The site on this NUDIX domain-containing protein from Pseudomonadota poses a mixed chemical problem. A helix presents a methionine between charged side chains, and beside it lie a strand and a loop of mostly small residues. A binder has to cover the nonpolar patches while accommodating the charges and exposed backbone around them.

The target's sequence is MDNKNYIKWLRSRVGNELILSPSVAAVIHDGNGRLLLQEKASGEPWSLPAGGIELGETPEEAVAREVMEETGYQVSASSVLGVFGGSSFRYRYPNGDQVEYVVTLFACKIEGGTGVPTDAETKSLRYFYRHEMPALALPYPLDILFGKY

The starting design is a 70-residue helical minibinder: QLPPEQEEIFETLRAINRRLKAGGPSLAELREIQAELRALEPRASPENRPVAQFLQEKAQKAIEEAERQQ

Folding the sequences together gives this model.
């Protein structure tokens, strides 16, 4: 089965019901212990590079794809920092669709690329020190995002 | 800051990405995109090459899907 439209296919079967969405997010630090975040063109809160896992992808493949799309960086996933979910990770779309994210969070290392988003949805990219952190779209613990920093 | 040639290559890659995301390019357009990417890849700097390779893989997957729908 071609998996590029998995959520669309699922919605054709279940309508607006609450579904679980397997997702990934990337923790990328620079050489100064700052965390890379993206700002969406829509004015939503700053967030990690992140997105859904497509059918047939490993989580590592999904996080590399999402980072490339949103930041233009080629990355490798070095470790899993945690898996997050539950009711605080829910979202209701304007069309009534309901989703609960299950997010595998990866520590990632930049291996190359441009550092410029390849899609139009990302307005800007910025590195933040722990003390500079903005409000995030999802409630990841800061101790996990920064580790030893 | 990329050299001017590399900035032009990157903008071409972004334009190709927009074409891939548009409402379902035809198989013929997908094959044209693939040819454009093949021509660009040898000229890409180390920074652009991963982006070009990503798009080439994306185009190949779209071609395979389009061929299954025929």
């Amino acid at each position: 089965m071609d998996n590029k439209n998995y959520i669309k296919w699922l919605r054709s079967r279940v309508g607006n019901e609450l579904i679980l969405s397997p997702s990934v997010a990337a923790v990328i630090h620079d050489g100064n212990g700052r965390l890379l975040l993206q700002e969406k063109a829509s004015g939503e809160p700053w967030s990690l590079p992140a997105g859904g896992i497509e059918l047939g992808e490993t989580p590592e493949e999904a996080v590399a794809r999402e980072v490339m799309e949103e930041t233009g960086y080629q990355v490798s996933a070095s470790s899993v920092l945690g898996v997050f979910g539950g009711s605080s990770f829910r979202y209701r779309y304007p069309n009534g669709d309901q989703v609960e994210y299950v997010v595998t969070l990866f520590a990632c290392k930049i291996e190359g690329g441009t550092g410029v988003p390849t899609d139009a949805e990302t307005k800007s990219l910025r590195y933040f020190y722990r003390h500079e952190m903005p409000a995030l779209a999802l409630p990841y613990p800061l101790d996990i995002l920064f580790g030893k920093y | 800051q990329l050299p001017p040639e590399q900035e032009e290559i990157f903008e071409t890659l972004r334009a190709i990405n927009r074409r891939l995301k548009a409402g379902g390019p035809s198989l013929a357009e997908l094959r044209e995109i693939q040819a454009e990417l093949r021509a660009l890849e040898p000229r890409a700097s180390p920074e652009n090459r991963p982006v070009a390779q990503f798009l080439q893989e994306k185009a190949q997957k779209a071609i395979e899907e389009a061929e299954r729908q025929q």

At the outset, the binder's first helix meets the target's loop through F10 and N17, while its third helix presents P50, V51 and F54. Every structure and binding effect here is computed, and none is measured. Each design is made from the current lead and compared with it, and edited residues always belong to the binder.

## Positions 10, 48 and 54

Is F10→E/N48→D/F54→L worth making? Probably not; binding is predicted to fall sharply. F10 rests on the target's T114 and V116, N48 grazes T114, and F54 lies across R65, M68 and E69. The variant has no reliable bound arrangement. Removing both aromatic rings is a plausible cause, though this design cannot separate the edits.

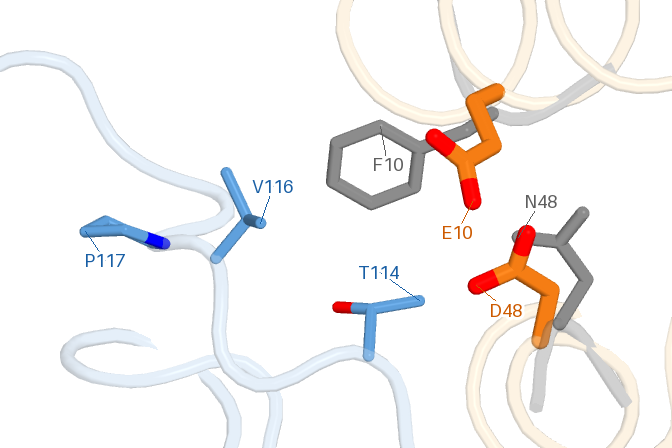
F10→E and N48→D, overlaid on the earlier pose near target T114, V116 and P117, with old side chains gray, new ones orange and target residues blue. Throughout, dashed lines are the polar contacts of just the one model drawn; some don't hold up in repeat predictions, and the text doesn't count them.

## Arginine at 10

Does F10→R gain or lose affinity for the target? It loses a great deal of predicted affinity, and the binder can no longer be placed with confidence. The methyl groups of the target's T114 and V116 offer a nonpolar seat, which probably suits a phenyl ring much better than a flexible, charged side chain.

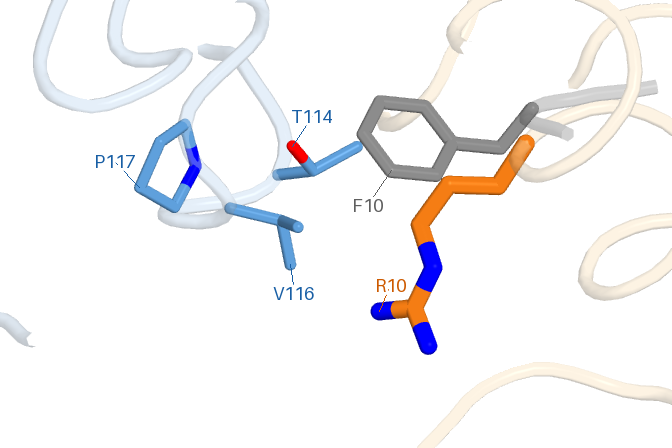
F10→R beside target T114, V116 and P117.

## Serine at 47

What is the effect of E47→S on binding? Negative, and strongly so in the prediction. E47, in a binder loop, only brushes the target's G113 and T114, yet the serine variant has no dependable pose. Such light contact does not explain so large a loss.

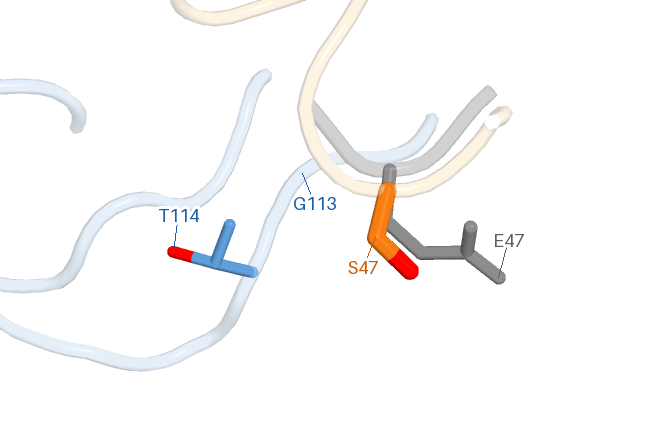
E47→S beside target G113 and T114.

## Positions 14, 17 and 48

Should I worry that R14→L/N17→T/N48→Q might wreck binding? Yes, binding is predicted to worsen greatly. N17 hydrogen-bonds to the backbone of the target's T118, while R14 skims P117 and D119, and N48 skims T114. No convincing complex emerges after the edits. A shorter threonine may fail to reach the loop, but any of the three could be responsible.

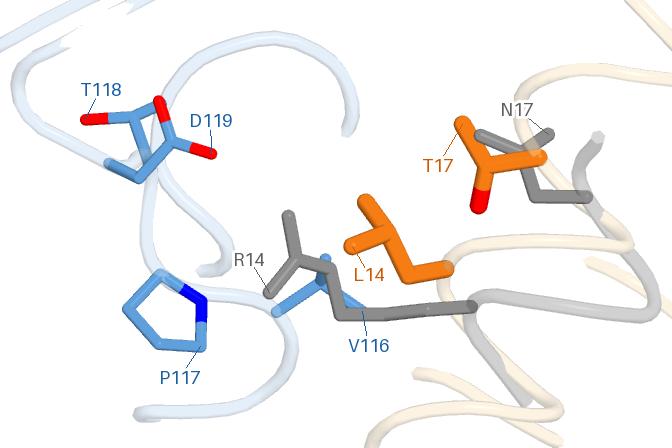
R14→L and N17→T near target V116, P117, T118 and D119.

## Histidine at 21

Would K21→H be worthwhile? Probably not; a steep drop in binding is expected. K21, on the first helix, just reaches the target's D119, and with histidine the binder's placement becomes uncertain. Histidine is shorter and mostly uncharged, so it may forfeit lysine's attraction to this acidic region.

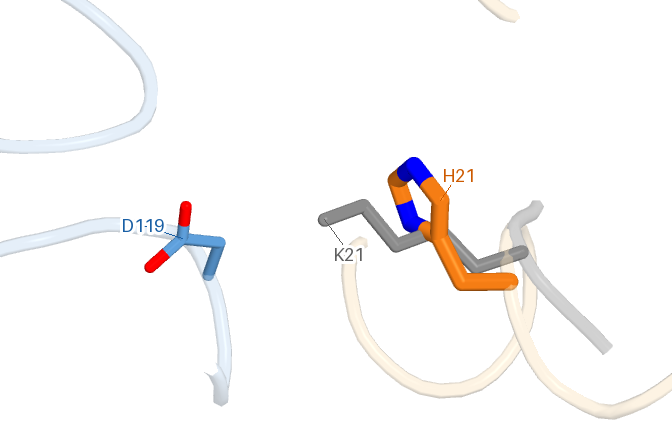
K21→H near target D119.

## Leucine at 17

Tell me, does N17→L gain or lose affinity? It gains substantially in the prediction and becomes the current lead. Asparagine's hydrogen bond to the backbone of the target's T118 gives way to leucine packing against T118 and D119. The binder's K21 also forms a salt bridge with the target's E69.

Burying an amide means stripping away its water, so its hydrogen bond may bring little net benefit. Leucine probably covers the loop at lower cost and may help settle the helix where K21 can pair.

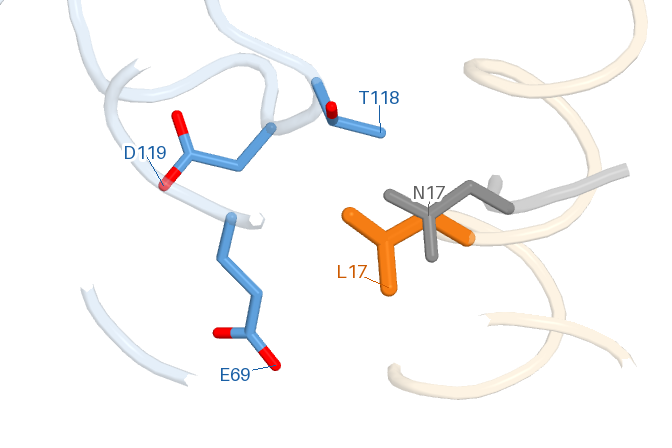
N17→L with target E69, T118 and D119.

## Positions 1, 25 and 52

How does Q1→S/P25→L/A52→V affect binding? Positive: a clear gain is predicted, and all three edits join N17→L in the current lead. None of these positions holds a steady contact with the target before or after, but the binder's K21 adds a salt bridge to the target's D119. The effect may be indirect, through the binder's shape, and no single edit can take the credit.

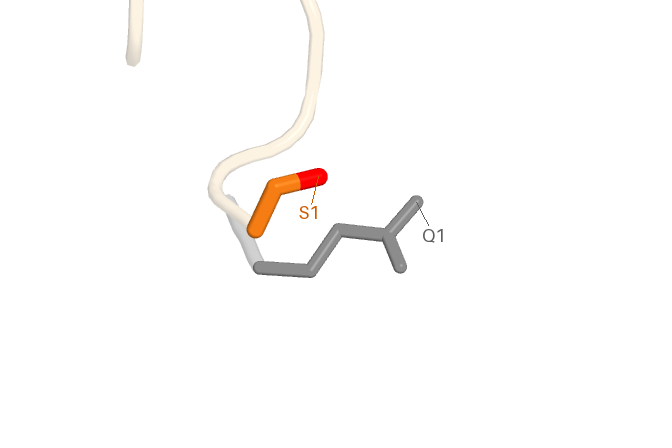
Q1→S, with no target residue close enough to be drawn.

## Arginine at 57

Could E57→R damage binding? It appears not; predicted binding stays about level, and the current lead is kept. Neither side chain at this third-helix position makes lasting contact with the target, which is probably why reversing the charge matters so little.

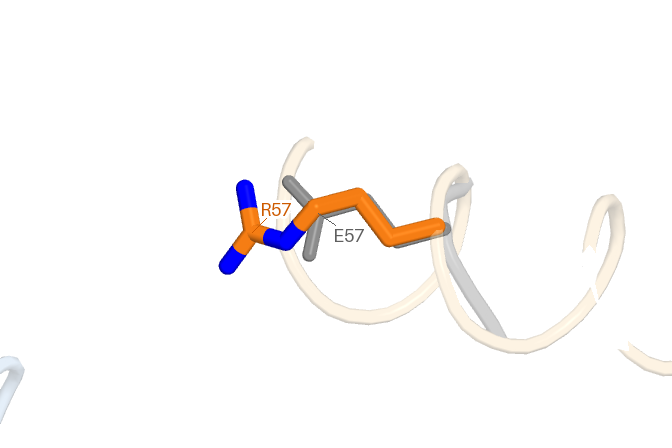
E57→R, with no target residue near enough to show.

## Positions 2, 48 and 50

Is there anything to gain from L2→F/N48→Q/P50→I? Probably not; predicted binding falls a long way. In the current lead, L2 has no steady partner, N48 lightly touches the target's T114, and P50 fits against Q74 and G113. The variant yields no trustworthy pose. Replacing the compact proline is a likely suspect, although the edits are confounded here.

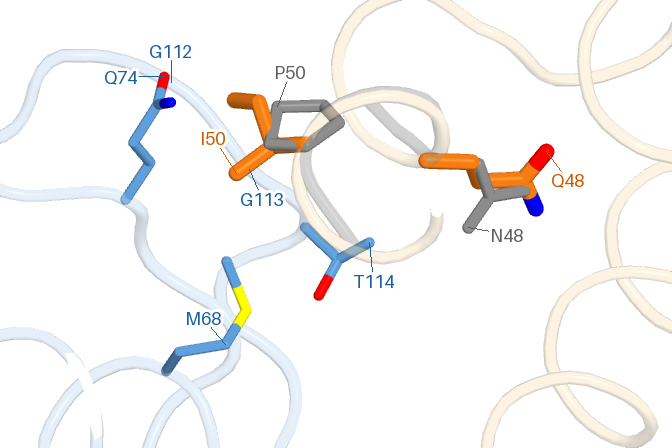
P50→I and N48→Q, overlaid on the earlier pose near target M68, Q74, G112, G113 and T114.

## Positions 14, 50 and 58

Does R14→Q/P50→A/K58→M raise or lower affinity? It plainly lowers predicted affinity, so the current lead stands. By now R14 hydrogen-bonds to the backbone of the target's P117 and packs against T118, and glutamine preserves both contacts. Alanine at 50 keeps the target's Q74 but loses G113, which the binder's E47 now touches.

Methionine at 58 gives up lysine's salt bridge with the target's E69 and only grazes R65 and E69. That lost charge pair and the reduced packing at 50 could each contribute.

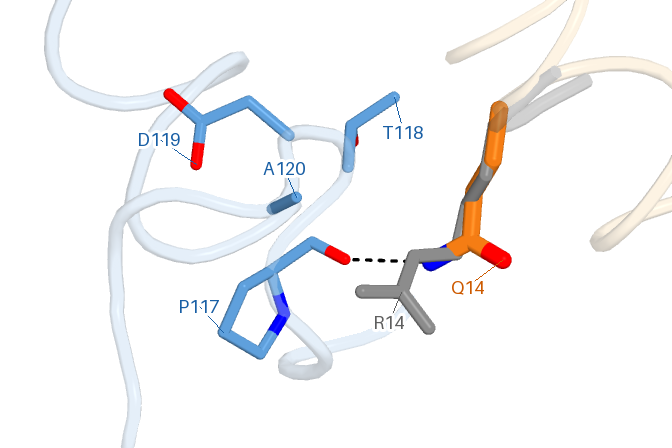
R14→Q beside target P117, T118, D119 and A120.

## Leucine at 54

What does F54→L do to binding? Negative, by a wide predicted margin, with no credible docked position left. The phenyl ring spans the target's M68 and its charged neighbours R65 and E69. Leucine is also hydrophobic, so the loss suggests that a broad, flat face matters here. Aromatic rings can also interact favorably with methionine sulfur and with arginine.

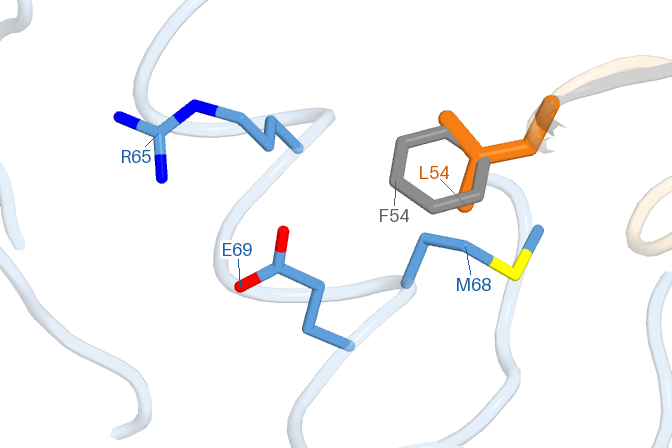
F54→L, overlaid on the earlier pose against target R65, M68 and E69.

## Phenylalanine at 2

Is L2→F a threat to binding? No, the prediction leaves binding much as it was, and the edit is not carried forward. Phenylalanine reaches the target's T114, where leucine had no steady contact, but a touch from the binder's tail seems to add little. This points to the edits at 48 or 50 as the source of the loss in L2→F/N48→Q/P50→I.

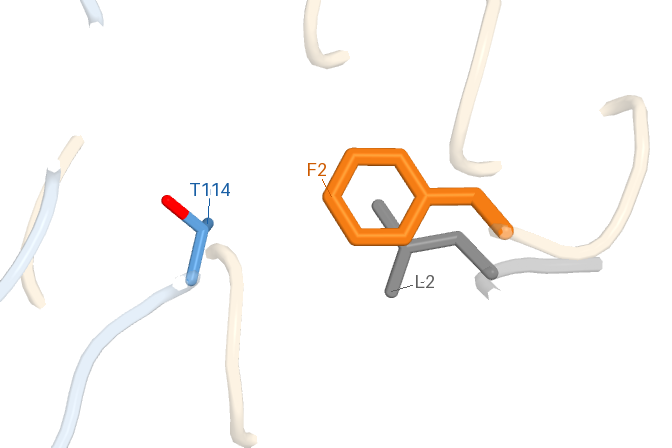
L2→F beside target T114.

## Positions 10, 21 and 50

Does F10→E/K21→W/P50→V pay off? Probably not; much weaker binding is predicted, and the complex is left unresolved. Glutamate puts a charge where F10 covered the target's T114 and V116. Tryptophan cannot make K21's salt bridges with E69 and D119, and valine alters the fit against Q74 and G113. Any of these could hurt.

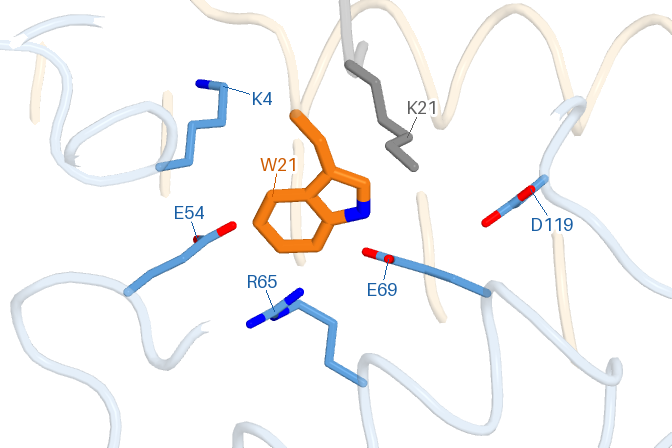
K21→W among the target's K4, E54, R65, E69 and D119.

## Positions 14, 50 and 51

Will R14→H/P50→S/V51→R gain or lose affinity? It is expected to lose heavily, with no well-defined bound pose. R14 bonds to the backbone of the target's P117, P50 meets Q74 and G113, and V51 sits on M68. Crowding a large, charged arginine against that methionine seems unfavorable, but its share of the loss is unknown.

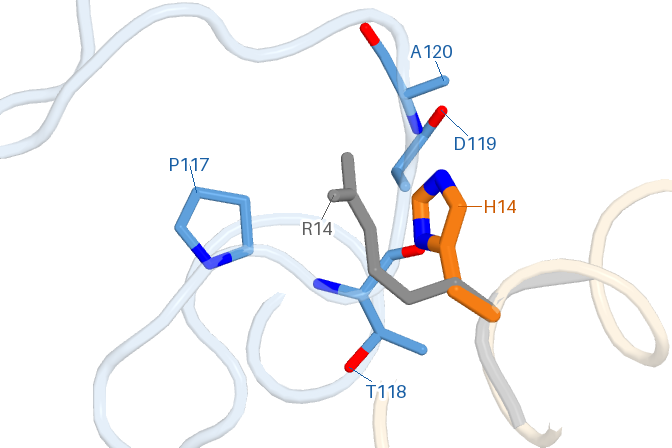
R14→H, overlaid on the earlier pose near target P117, T118, D119 and A120.

## Isoleucine at 50

What is the effect of P50→I? Negative, with a large predicted loss. Isoleucine keeps proline's contacts with the target's Q74 and G113 and adds G112, while the binder's E47 picks up G113. However, the binder's V51 loses its hold on the target's M68. The bulkier side chain may shift the third helix, trading useful hydrophobic packing for shallow contact with glycines.

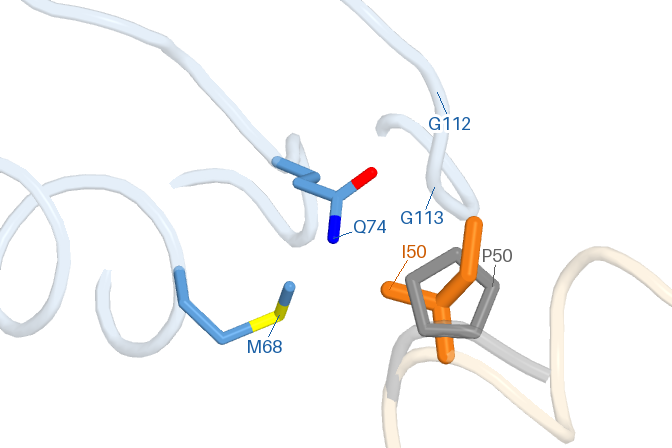
P50→I with target M68, Q74, G112 and G113.

## Arginine at 67

Need I worry about E67→R? No, binding is predicted to be about the same, and the current lead stays. This position lies near the end of the third helix, and neither residue steadily engages the target. As at 57, the charge seems to be of little consequence.

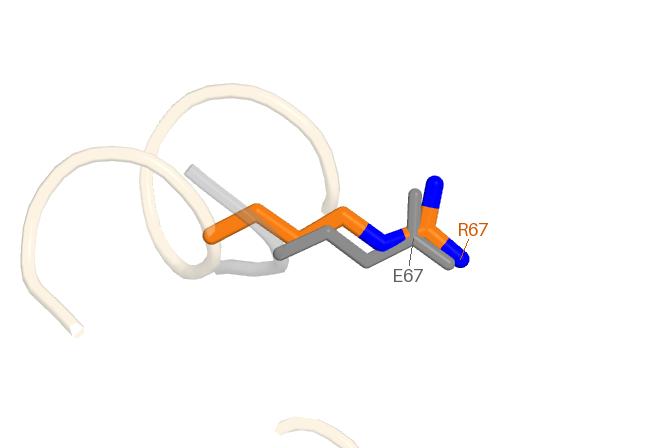
E67→R, with no target residue close enough to appear.

## Positions 17, 21 and 54

Is L17→K/K21→T/F54→M worth having? Probably not; a major fall in binding is predicted, and the binder finds no reliable placement. Lysine replaces the leucine lying against the target's T118 and D119, threonine lacks the charge to pair with E69 and D119, and methionine removes the ring over R65, M68 and E69. Their separate costs cannot be told apart.

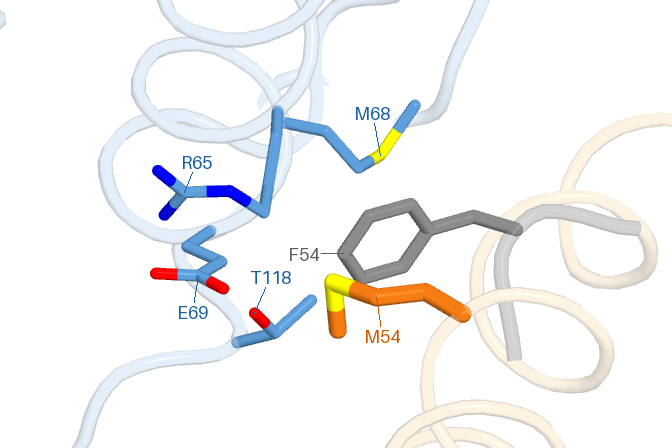
F54→M with target R65, M68, E69 and T118.

## What the target wants

The best design overall carries Q1→S/N17→L/P25→L/A52→V. It is predicted to bind far better than the starting design, and its interface is modelled with confidence.

Its sequence is SLPPEQEEIFETLRAILRRLKAGGLSLAELREIQAELRALEPRASPENRPVVQFLQEKAQKAIEEAERQQ

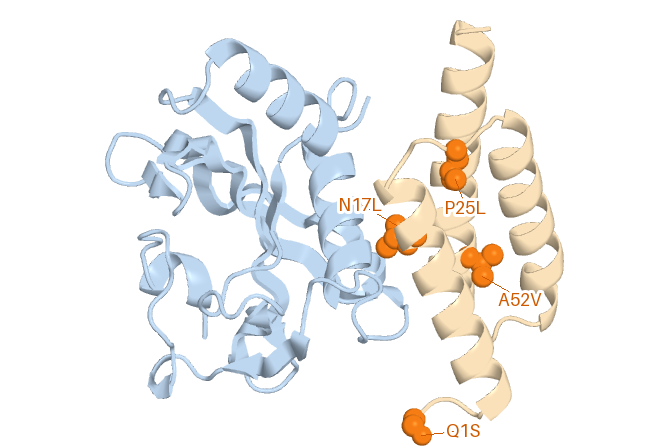
The whole final complex, with the target pale blue, the binder pale orange and side chains that differ from the start as orange spheres.

The predictions favor aromatic rings at binder positions 10 and 54, covering the target's T114 and V116 and its R65, M68 and E69, respectively. They favor leucine over asparagine at 17, against T118 and D119, and a compact proline at 50, which seems to let V51 stay on M68.

Around this core, the favored design pairs K21 with the target's E69 and D119, pairs K58 with E69, and offers R14 as a hydrogen-bond donor to the backbone of P117. The roles of R14 and K58 are less certain, since neither is edited alone. E47, against the target's T114, is also worth keeping, though the reason is unclear.

The predictions argue against charge at 10, a smaller nonaromatic side chain at 54, added bulk at 50 and loss of the positive charge at 21. Reversing the charge at 57 or 67, or adding a peripheral contact at 2, brings no expected benefit.